# Reading the interface of a minibinder for protein-L-isoaspartate O-methyltransferase

The starting design is a 92-residue minibinder that lays two helices against loops and a helix of protein-L-isoaspartate O-methyltransferase from Gammaproteobacteria. All structures and effects on binding here are computed, and none has been tested experimentally.

Target sequence: MPELNLDKARYNMAWQQIRPWDVFDDRVLQVMQDVPREQFVPHAYRSLAFSDTRIPLGHGQVMMEPKLEARMLQSLAVKPSDQVLEVGTGSGFVTACLAALGNSVVSYDIYEALVKTAEEKLALQAANNIHLHLGNAFLADLPEGGFDAIAVTGSLPRYDDRLERLLAPEGRLFMIIGESPVMEATLITRHGDEFVQDFLFETDLAPLELLPEPSGFTF

Starting design: SKEEEYEEVMEVANPLFDELLEKLPDVSESYVKEYLHMIKSFLMLYFVIPGLDEMFDEVVEKAGGDKKKMAEELKKLRKEVEKKVKEYHEKN

Folding the sequences together gives this model.
Amino acid sequence: MPELNLDKARYNMAWQQIRPWDVFDDRVLQVMQDVPREQFVPHAYRSLAFSDTRIPLGHGQVMMEPKLEARMLQSLAVKPSDQVLEVGTGSGFVTACLAALGNSVVSYDIYEALVKTAEEKLALQAANNIHLHLGNAFLADLPEGGFDAIAVTGSLPRYDDRLERLLAPEGRLFMIIGESPVMEATLITRHGDEFVQDFLFETDLAPLELLPEPSGFTF
Amino acid sequence: SKEEEYEEVMEVANPLFDELLEKLPDVSESYVKEYLHMIKSFLMLYFVIPGLDEMFDEVVEKAGGDKKKMAEELKKLRKEVEKKVKEYHEKN
């Protein structure tokens, strides 16, 4: 196996990919480097851990590019006291980042293989504030107002307002909405009893496989 | 050293080119684009090469849907990458 300089690659990920893509939050830049991304990437792709690319996870699922993960984390503005929900555990890398930034993380994925692999990878981290679940977060019995930050790590074809009710006061929800090749990264913020949607940027993300077709009507 | 880095990086990149060429008859044009992006992105972690994006983007366009031409363009790309990486090393 080639003896690549992983420290150089990690530095270049942070300072040549992430930072130039409007990521200026030092906590996000730090967590993207402190969480060992190479341990979350499938073994076959370990050399590519810090590349500006999607990485296959199986089941038609991918890891997001590092810069997209960082823009999502920055947008959510996770504080150390925050209760965090993640929809789409995937590799567990973003889960680990959220856990390092916030107080606790509840994370859902429909694919048992991904949940099991993420559990194994996360167990190697010194974190005890992560709670993984096999299932569809949109159907789960989750507390209204229970989360300060919600990260949806797969795209939705249309806006789905079911997660808004889970936001605590001043809570933030990150979603990527639309269909390939051009989707809208959107932040929903709760202000009192109102929800404000802000367009962030255009991007492309693999669909969230857990969203069932609504009976009778979709947007 | 930079010599060791060049060899280590190409030791990763070359098998990726081999795999793509092997799979080429059985994969879509979209798959080829995604795979090429993966190779390019890996090289960009270690090298700053002017025109690299264009070199990779042109492969599918030049082939015009012809798998035989695609294989030829991929082989040309690989050679040009090796050349450009060597030139980068000599300058930096």

On the binder's first helix, Glu5, Glu8, Glu11 and Val12 meet the target's N-terminal stretch. On its second, His37 and Ser41 hydrogen-bond to the backbone of target Asp52, while Met38, Phe42, Leu45 and Tyr46 present a largely nonpolar face. Each step swaps binder residues in the working design, the best so far.

1. What effect do Phe42Trp and Tyr46Lys have on binding? Predicted binding suffers greatly. Binder Phe42 rests against target Leu4, Ser47 and Leu48, and binder Tyr46 against target Leu4 and Lys8. The variant cannot be placed reliably. Tryptophan may crowd its site, and lysine may repel target Lys8. The starting design stays.

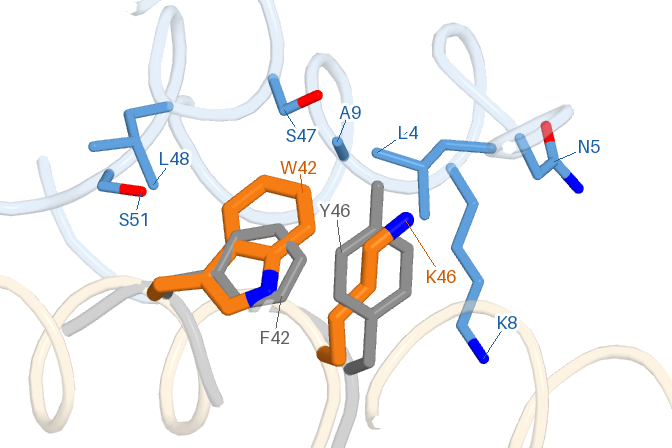
Phe42Trp and Tyr46Lys near target Leu4, Lys8 and Leu48, with old side chains gray, new ones orange and target residues blue. In every panel, a dashed line is a polar contact in that particular model; the text counts only contacts that most of the models share.

2. How does a variant with Glu11Met and Tyr46Leu compare with the working design? It is predicted to bind far more weakly. Binder Glu11 originally lies against target Pro2, but the new contacts are uncertain. Leucine may cover target Leu4 and Lys8 less well than tyrosine's broad ring, though either swap could be responsible.

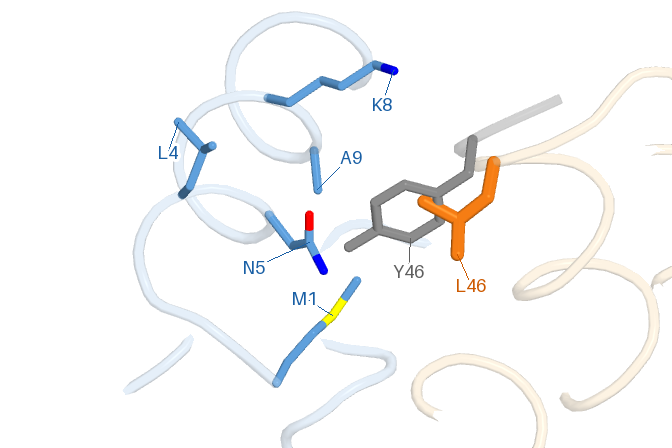
Tyr46Leu with target Leu4, Asn5, Lys8 and Ala9.

3. If the binder carried Phe42Ile and Leu45Ser, would binding strengthen? No, it is expected to weaken sharply. Binder Leu45 nestles among target Ala9, Phe50 and Ser51, with a backbone hydrogen bond to target Asn12. No dependable arrangement emerges for the variant; small, polar serine and the missing ring probably strip away nonpolar contact.

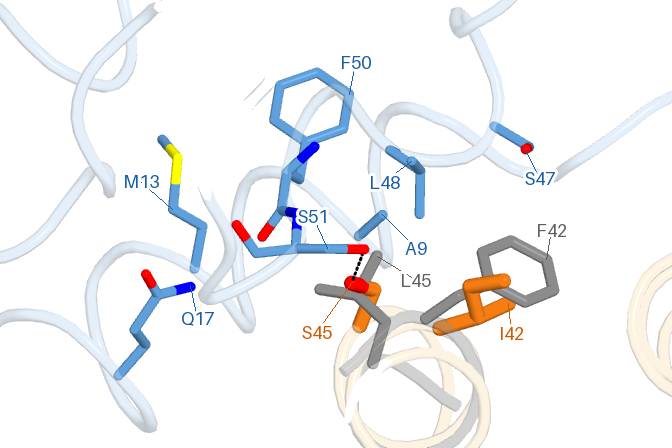
Leu45Ser and Phe42Ile with target Ala9, Leu48 and Phe50.

4. Do Met38Val and Leu45Ile tend to improve or spoil binding? In the prediction they seem to do neither, so the working design stands. Binder Met38 reaches target Tyr45, Leu48 and Thr53, whereas the shorter valine keeps only Leu48. Binder Ile45 trades target Ser51 for packing against Asn12 and Met13, and binder Tyr46 picks up target Ala9. Gains may offset losses.

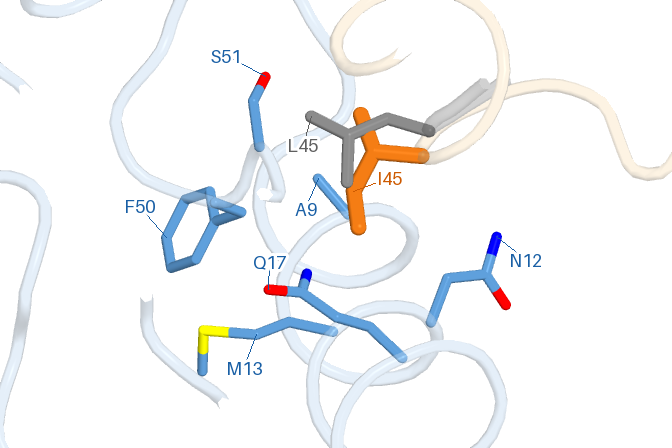
Leu45Ile with target Ala9, Asn12, Met13 and Phe50.

5. Is Phe42Tyr with Leu45Pro an upgrade or a downgrade? It is a large predicted downgrade, leaving the binder's position unresolved. Proline probably distorts the second helix where leucine meets target Ala9 and Phe50, while tyrosine's hydroxyl may be unwelcome near the target's leucines.

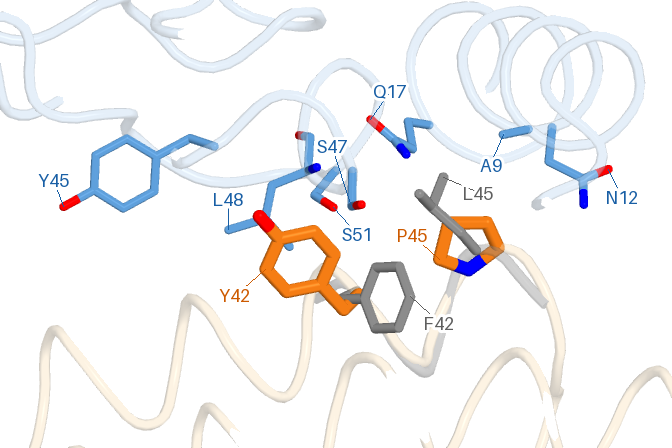
Phe42Tyr and Leu45Pro with target Ala9, Asn12, Ser47 and Leu48.

6. What do Glu8Leu and Leu45Ala do to binding? Modelled binding suffers badly. Binder Glu8 touches target Pro2 and Glu3 and hydrogen-bonds to the latter's backbone. The variant's contacts cannot be trusted, but leucine removes a polar group there, and alanine is probably too short to fill the space beside target Phe50.

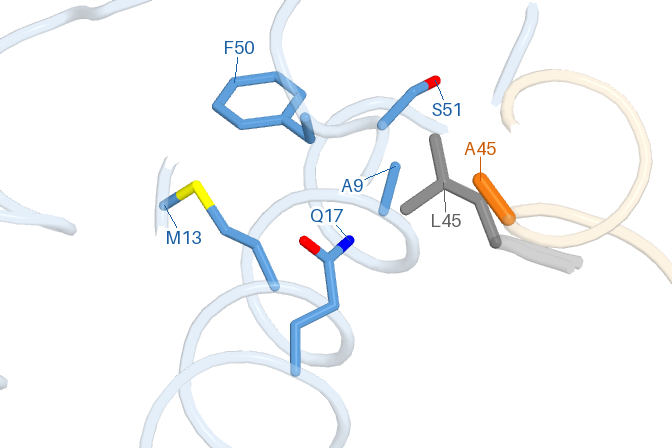
Leu45Ala with target Ala9, Phe50 and Ser51.

7. How does the binder fare with Val9Gln and Glu34Lys? It is predicted to bind more weakly than the working design, with no settled placement. Binder Val9 only grazes target Leu4, as binder Glu34 does target Arg54. Such faint contacts explain little, although lysine near that arginine could cause repulsion.

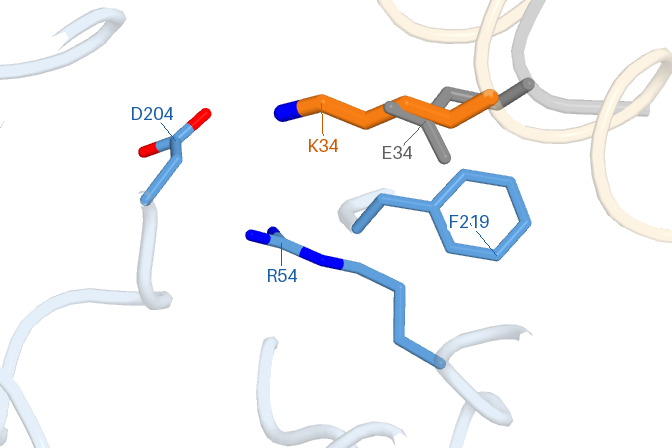
Glu34Lys with target Arg54, Asp204 and Phe219.

8. With Phe42Trp and Leu45His, would binding get stronger? No, computed binding falls steeply, and the fit becomes uncertain. Tryptophan may overfill phenylalanine's place by target Leu48, while polar histidine seems a poor substitute for leucine against target Ala9 and Phe50.

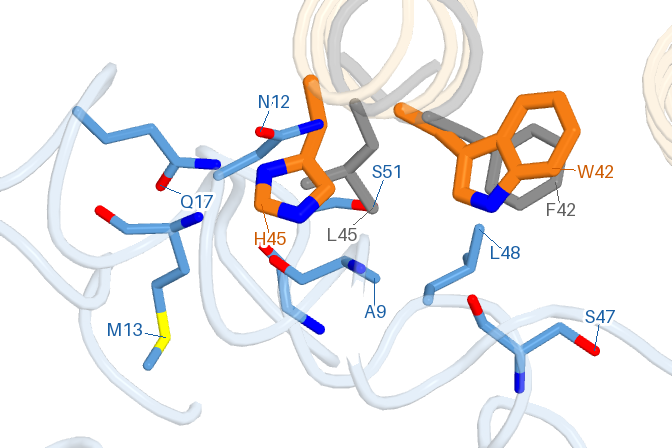
Leu45His and Phe42Trp with target Ala9, Leu48 and Phe50.

9. Do Glu5Gln and Tyr46Gln help or spoil binding? They are predicted to spoil it severely. Binder Glu5 forms a salt bridge with target Lys8, which binder Tyr46 also leans on. The variant has no reliable docking, perhaps because glutamine supplies neither the charge nor the ring that holds this lysine.

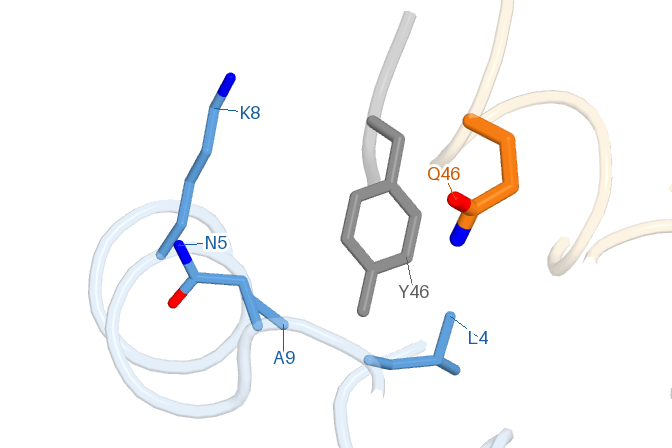
Tyr46Gln with target Leu4, Asn5, Lys8 and Ala9.

10. Do Glu8Ser and Val9Ala make an upgrade or a downgrade? They make a predicted downgrade. Binder Ser8 keeps glutamate's contacts and adds target Leu4, binder Ala9 still only brushes that leucine, and binder Tyr46 gains target Ala9. The contacts do not explain the loss.

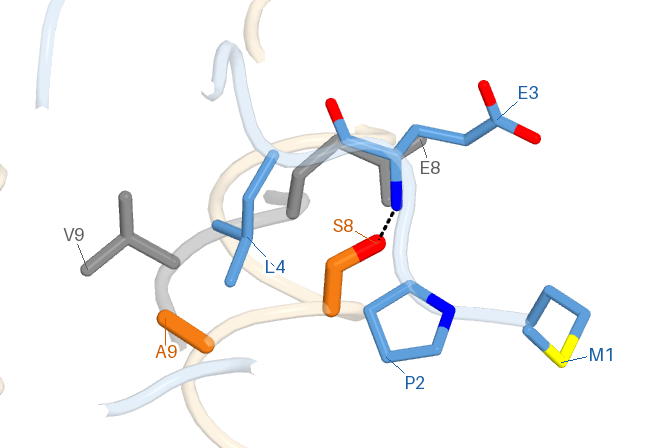
Glu8Ser and Val9Ala with target Pro2, Glu3 and Leu4.

11. How do Phe42Val and Tyr46Phe affect binding? Predicted binding suffers heavily, and no convincing complex results. Valine probably cannot span target Leu4, Ser47 and Leu48 as the ring does. The other swap removes only a hydroxyl near target Lys8, but its share cannot be separated.

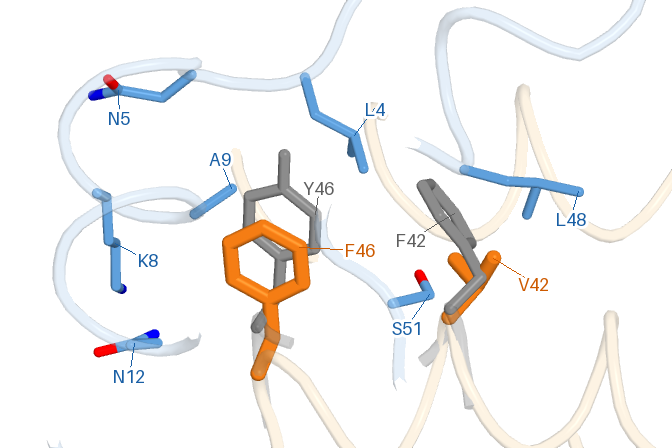
Phe42Val and Tyr46Phe with target Leu4, Lys8 and Leu48.

12. How does Glu8Asn with Met44Lys compare with the working design, still the starting sequence? It is predicted to bind more tightly, and both swaps carry forward. Binder Asn8 preserves the contacts with target Pro2 and Glu3, including the hydrogen bond, and binder Ser41 gains target Ser51. Binder position 44 makes no lasting contact before or after. Removing a negative charge beside target Glu3 may help, as may lysine if its site is exposed.

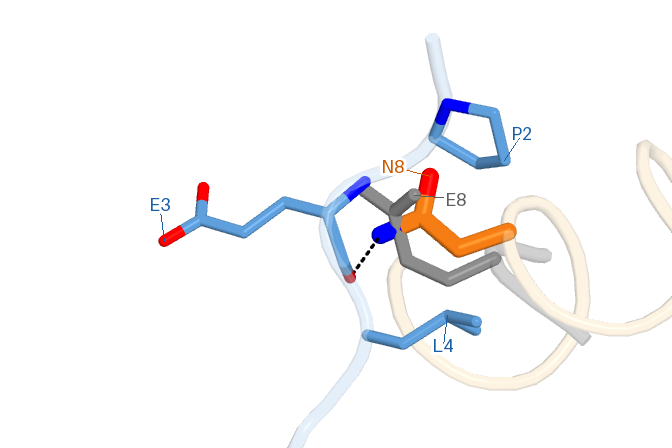
Glu8Asn with target Pro2, Glu3 and Leu4.

13. If the binder carried Asn8Gln and Ser41Pro, would it hold on more strongly? No, modelled binding weakens greatly. The longer glutamine loses target Pro2 and the hydrogen bond to target Glu3. Proline still touches target Asp52 but loses serine's hydrogen bond there and its contact with target Ser51. Although binder Glu5 gains packing against target Lys8, binder His37 releases target Asp52 and Thr53, and binder Met38 also leaves that threonine, suggesting a disturbed second helix.

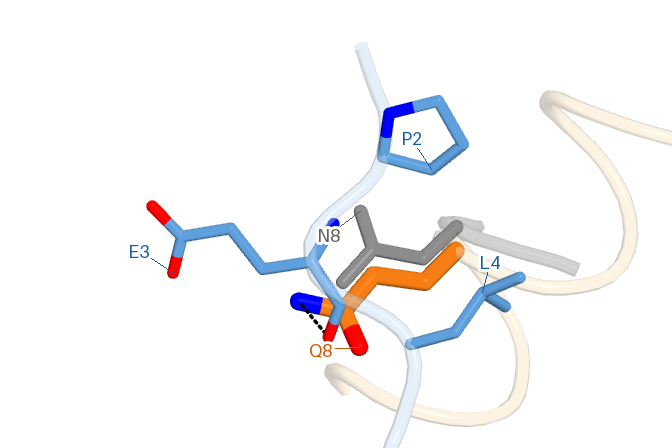
Asn8Gln with target Pro2, Glu3 and Leu4.

14. Do Glu11Leu and Phe42Trp tend to improve or harm binding? They harm predicted binding greatly. Binder Glu11 meets target Pro2 and binder Phe42 meets the target's leucines, but their replacements cannot be located with confidence. Tryptophan fares poorly with each partner swap, which suggests it is too bulky here.

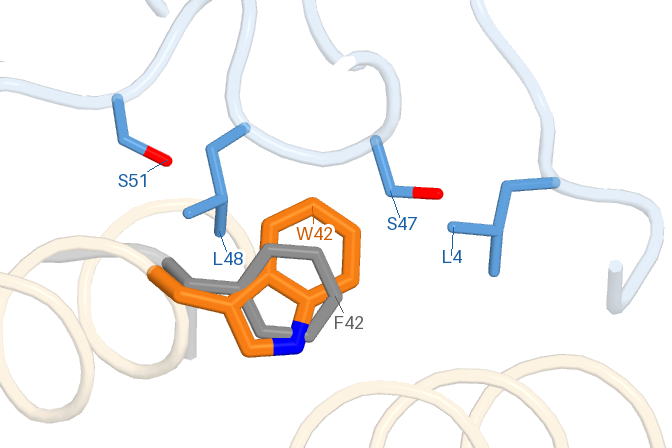
Phe42Trp with target Leu4, Ser47, Leu48 and Ser51.

15. Is Pro15Lys with His37Asn an upgrade or a downgrade? It is a predicted upgrade and becomes the working design. Binder Asn37 hydrogen-bonds to target Thr53, replacing histidine's packing there and its bond to target Asp52. The backbone bond to target Asn12 shifts from binder Leu45, which now presses against that residue, to binder Lys44. Binder Tyr46 trades target Leu4 for Lys8, and binder Val12 loses target Ser47. Binder position 15 has no persistent contact either way, but removing proline may steady the first helix. Either swap could supply the gain.

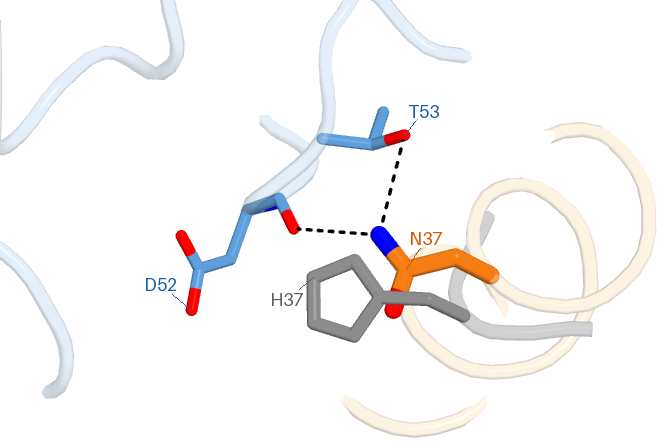
His37Asn with target Asp52 and Thr53.

16. What is the effect of Val32Ile and Tyr35His? Computed binding improves, and both swaps are kept. Neither second-helix position consistently touches the target, before or after. Binder Met38 gains target Pro56, binder Ser41 loses its bond to target Asp52, and binder Leu45 takes back the backbone bond to target Asn12 in place of packing there. The benefit is presumably indirect, and its cause is unclear.

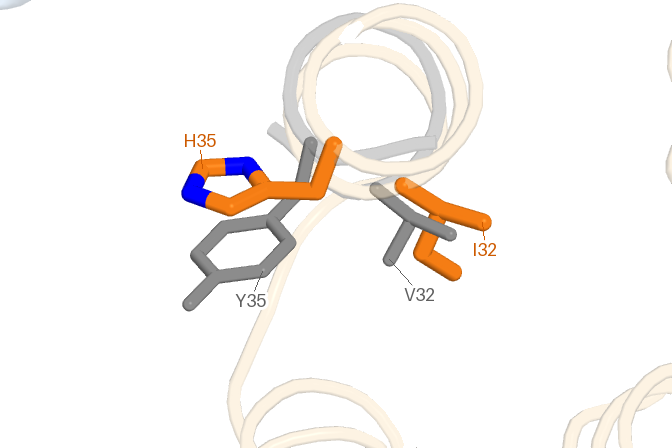
Tyr35His and Val32Ile, with no target residue close enough to draw.

17. How does a variant with Glu11Leu and Tyr46Ser bind relative to the working design? It is expected to bind much more weakly, and its placement is doubtful. Binder Glu11 touches target Pro2, while binder Tyr46 now covers target Leu4, Asn5 and Ala9, with a backbone hydrogen bond to target Lys8. Serine probably leaves much of that surface bare.

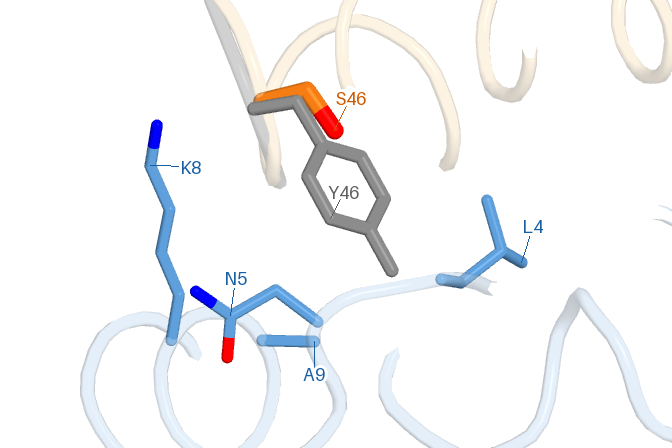
Tyr46Ser with target Leu4, Asn5, Lys8 and Ala9.

18. Would Asn8Ile and Phe42Gln strengthen binding? No, predicted binding drops sharply. Binder Gln42 hydrogen-bonds to target Ser47 and retains target Leu48, but abandons target Leu4. Binder Ile8 reaches target Leu4 and Arg46 while losing target Pro2 and the hydrogen bond to target Glu3. The first helix appears to shift: binder Glu11 gains a salt bridge to target Arg46, but binder Glu5 loses its bridge to target Lys8, and binder Glu11 and Val12 leave target Pro2. The new contacts apparently do not compensate.

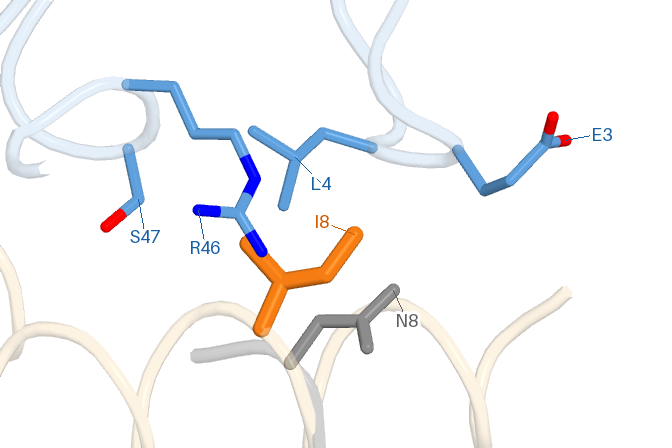
Asn8Ile with target Glu3, Leu4, Arg46 and Ser47.

The best design is the one from step 16, carrying Glu8Asn, Pro15Lys, Val32Ile, Tyr35His, His37Asn and Met44Lys. It is predicted to bind far better than the start, with a confidently modelled interface.

Final design: SKEEEYENVMEVANKLFDELLEKLPDVSESYIKEHLNMIKSFLKLYFVIPGLDEMFDEVVEKAGGDKKKMAEELKKLRKEVEKKVKEYHEKN

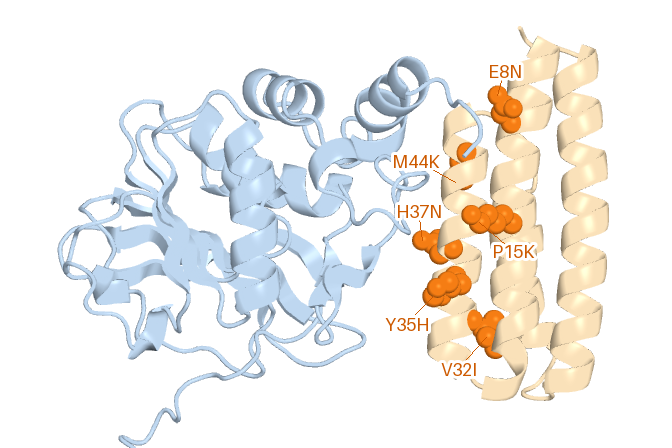
The final complex, with the target pale blue, the binder pale orange and side chains that differ from the start as orange spheres.

The predictions favor a nonpolar core on the binder's second helix: Phe42 against target Leu4, Ser47 and Leu48; a leucine-sized aliphatic chain at binder position 45 against target Ala9 and Phe50; and binder Tyr46 over target Leu4, Asn5 and Ala9. Binder Met38 extends this face, although valine there with isoleucine at 45 does about as well. Around the core, the favored binder pairs Glu5 with target Lys8, rests Glu11 and Val12 on target Pro2, and sets small Ser41 against target Ser51 and Asp52. Its neutral, polar Asn8 and Asn37 hydrogen-bond to the backbones of target Glu3 and Asp52 in the final model.

Because every swap comes paired, single-residue preferences remain inferences. The predictions argue against replacing binder Phe42 or Tyr46, putting small or polar residues at binder position 45, or introducing proline into the second helix. They favor keeping the core and refining its surroundings.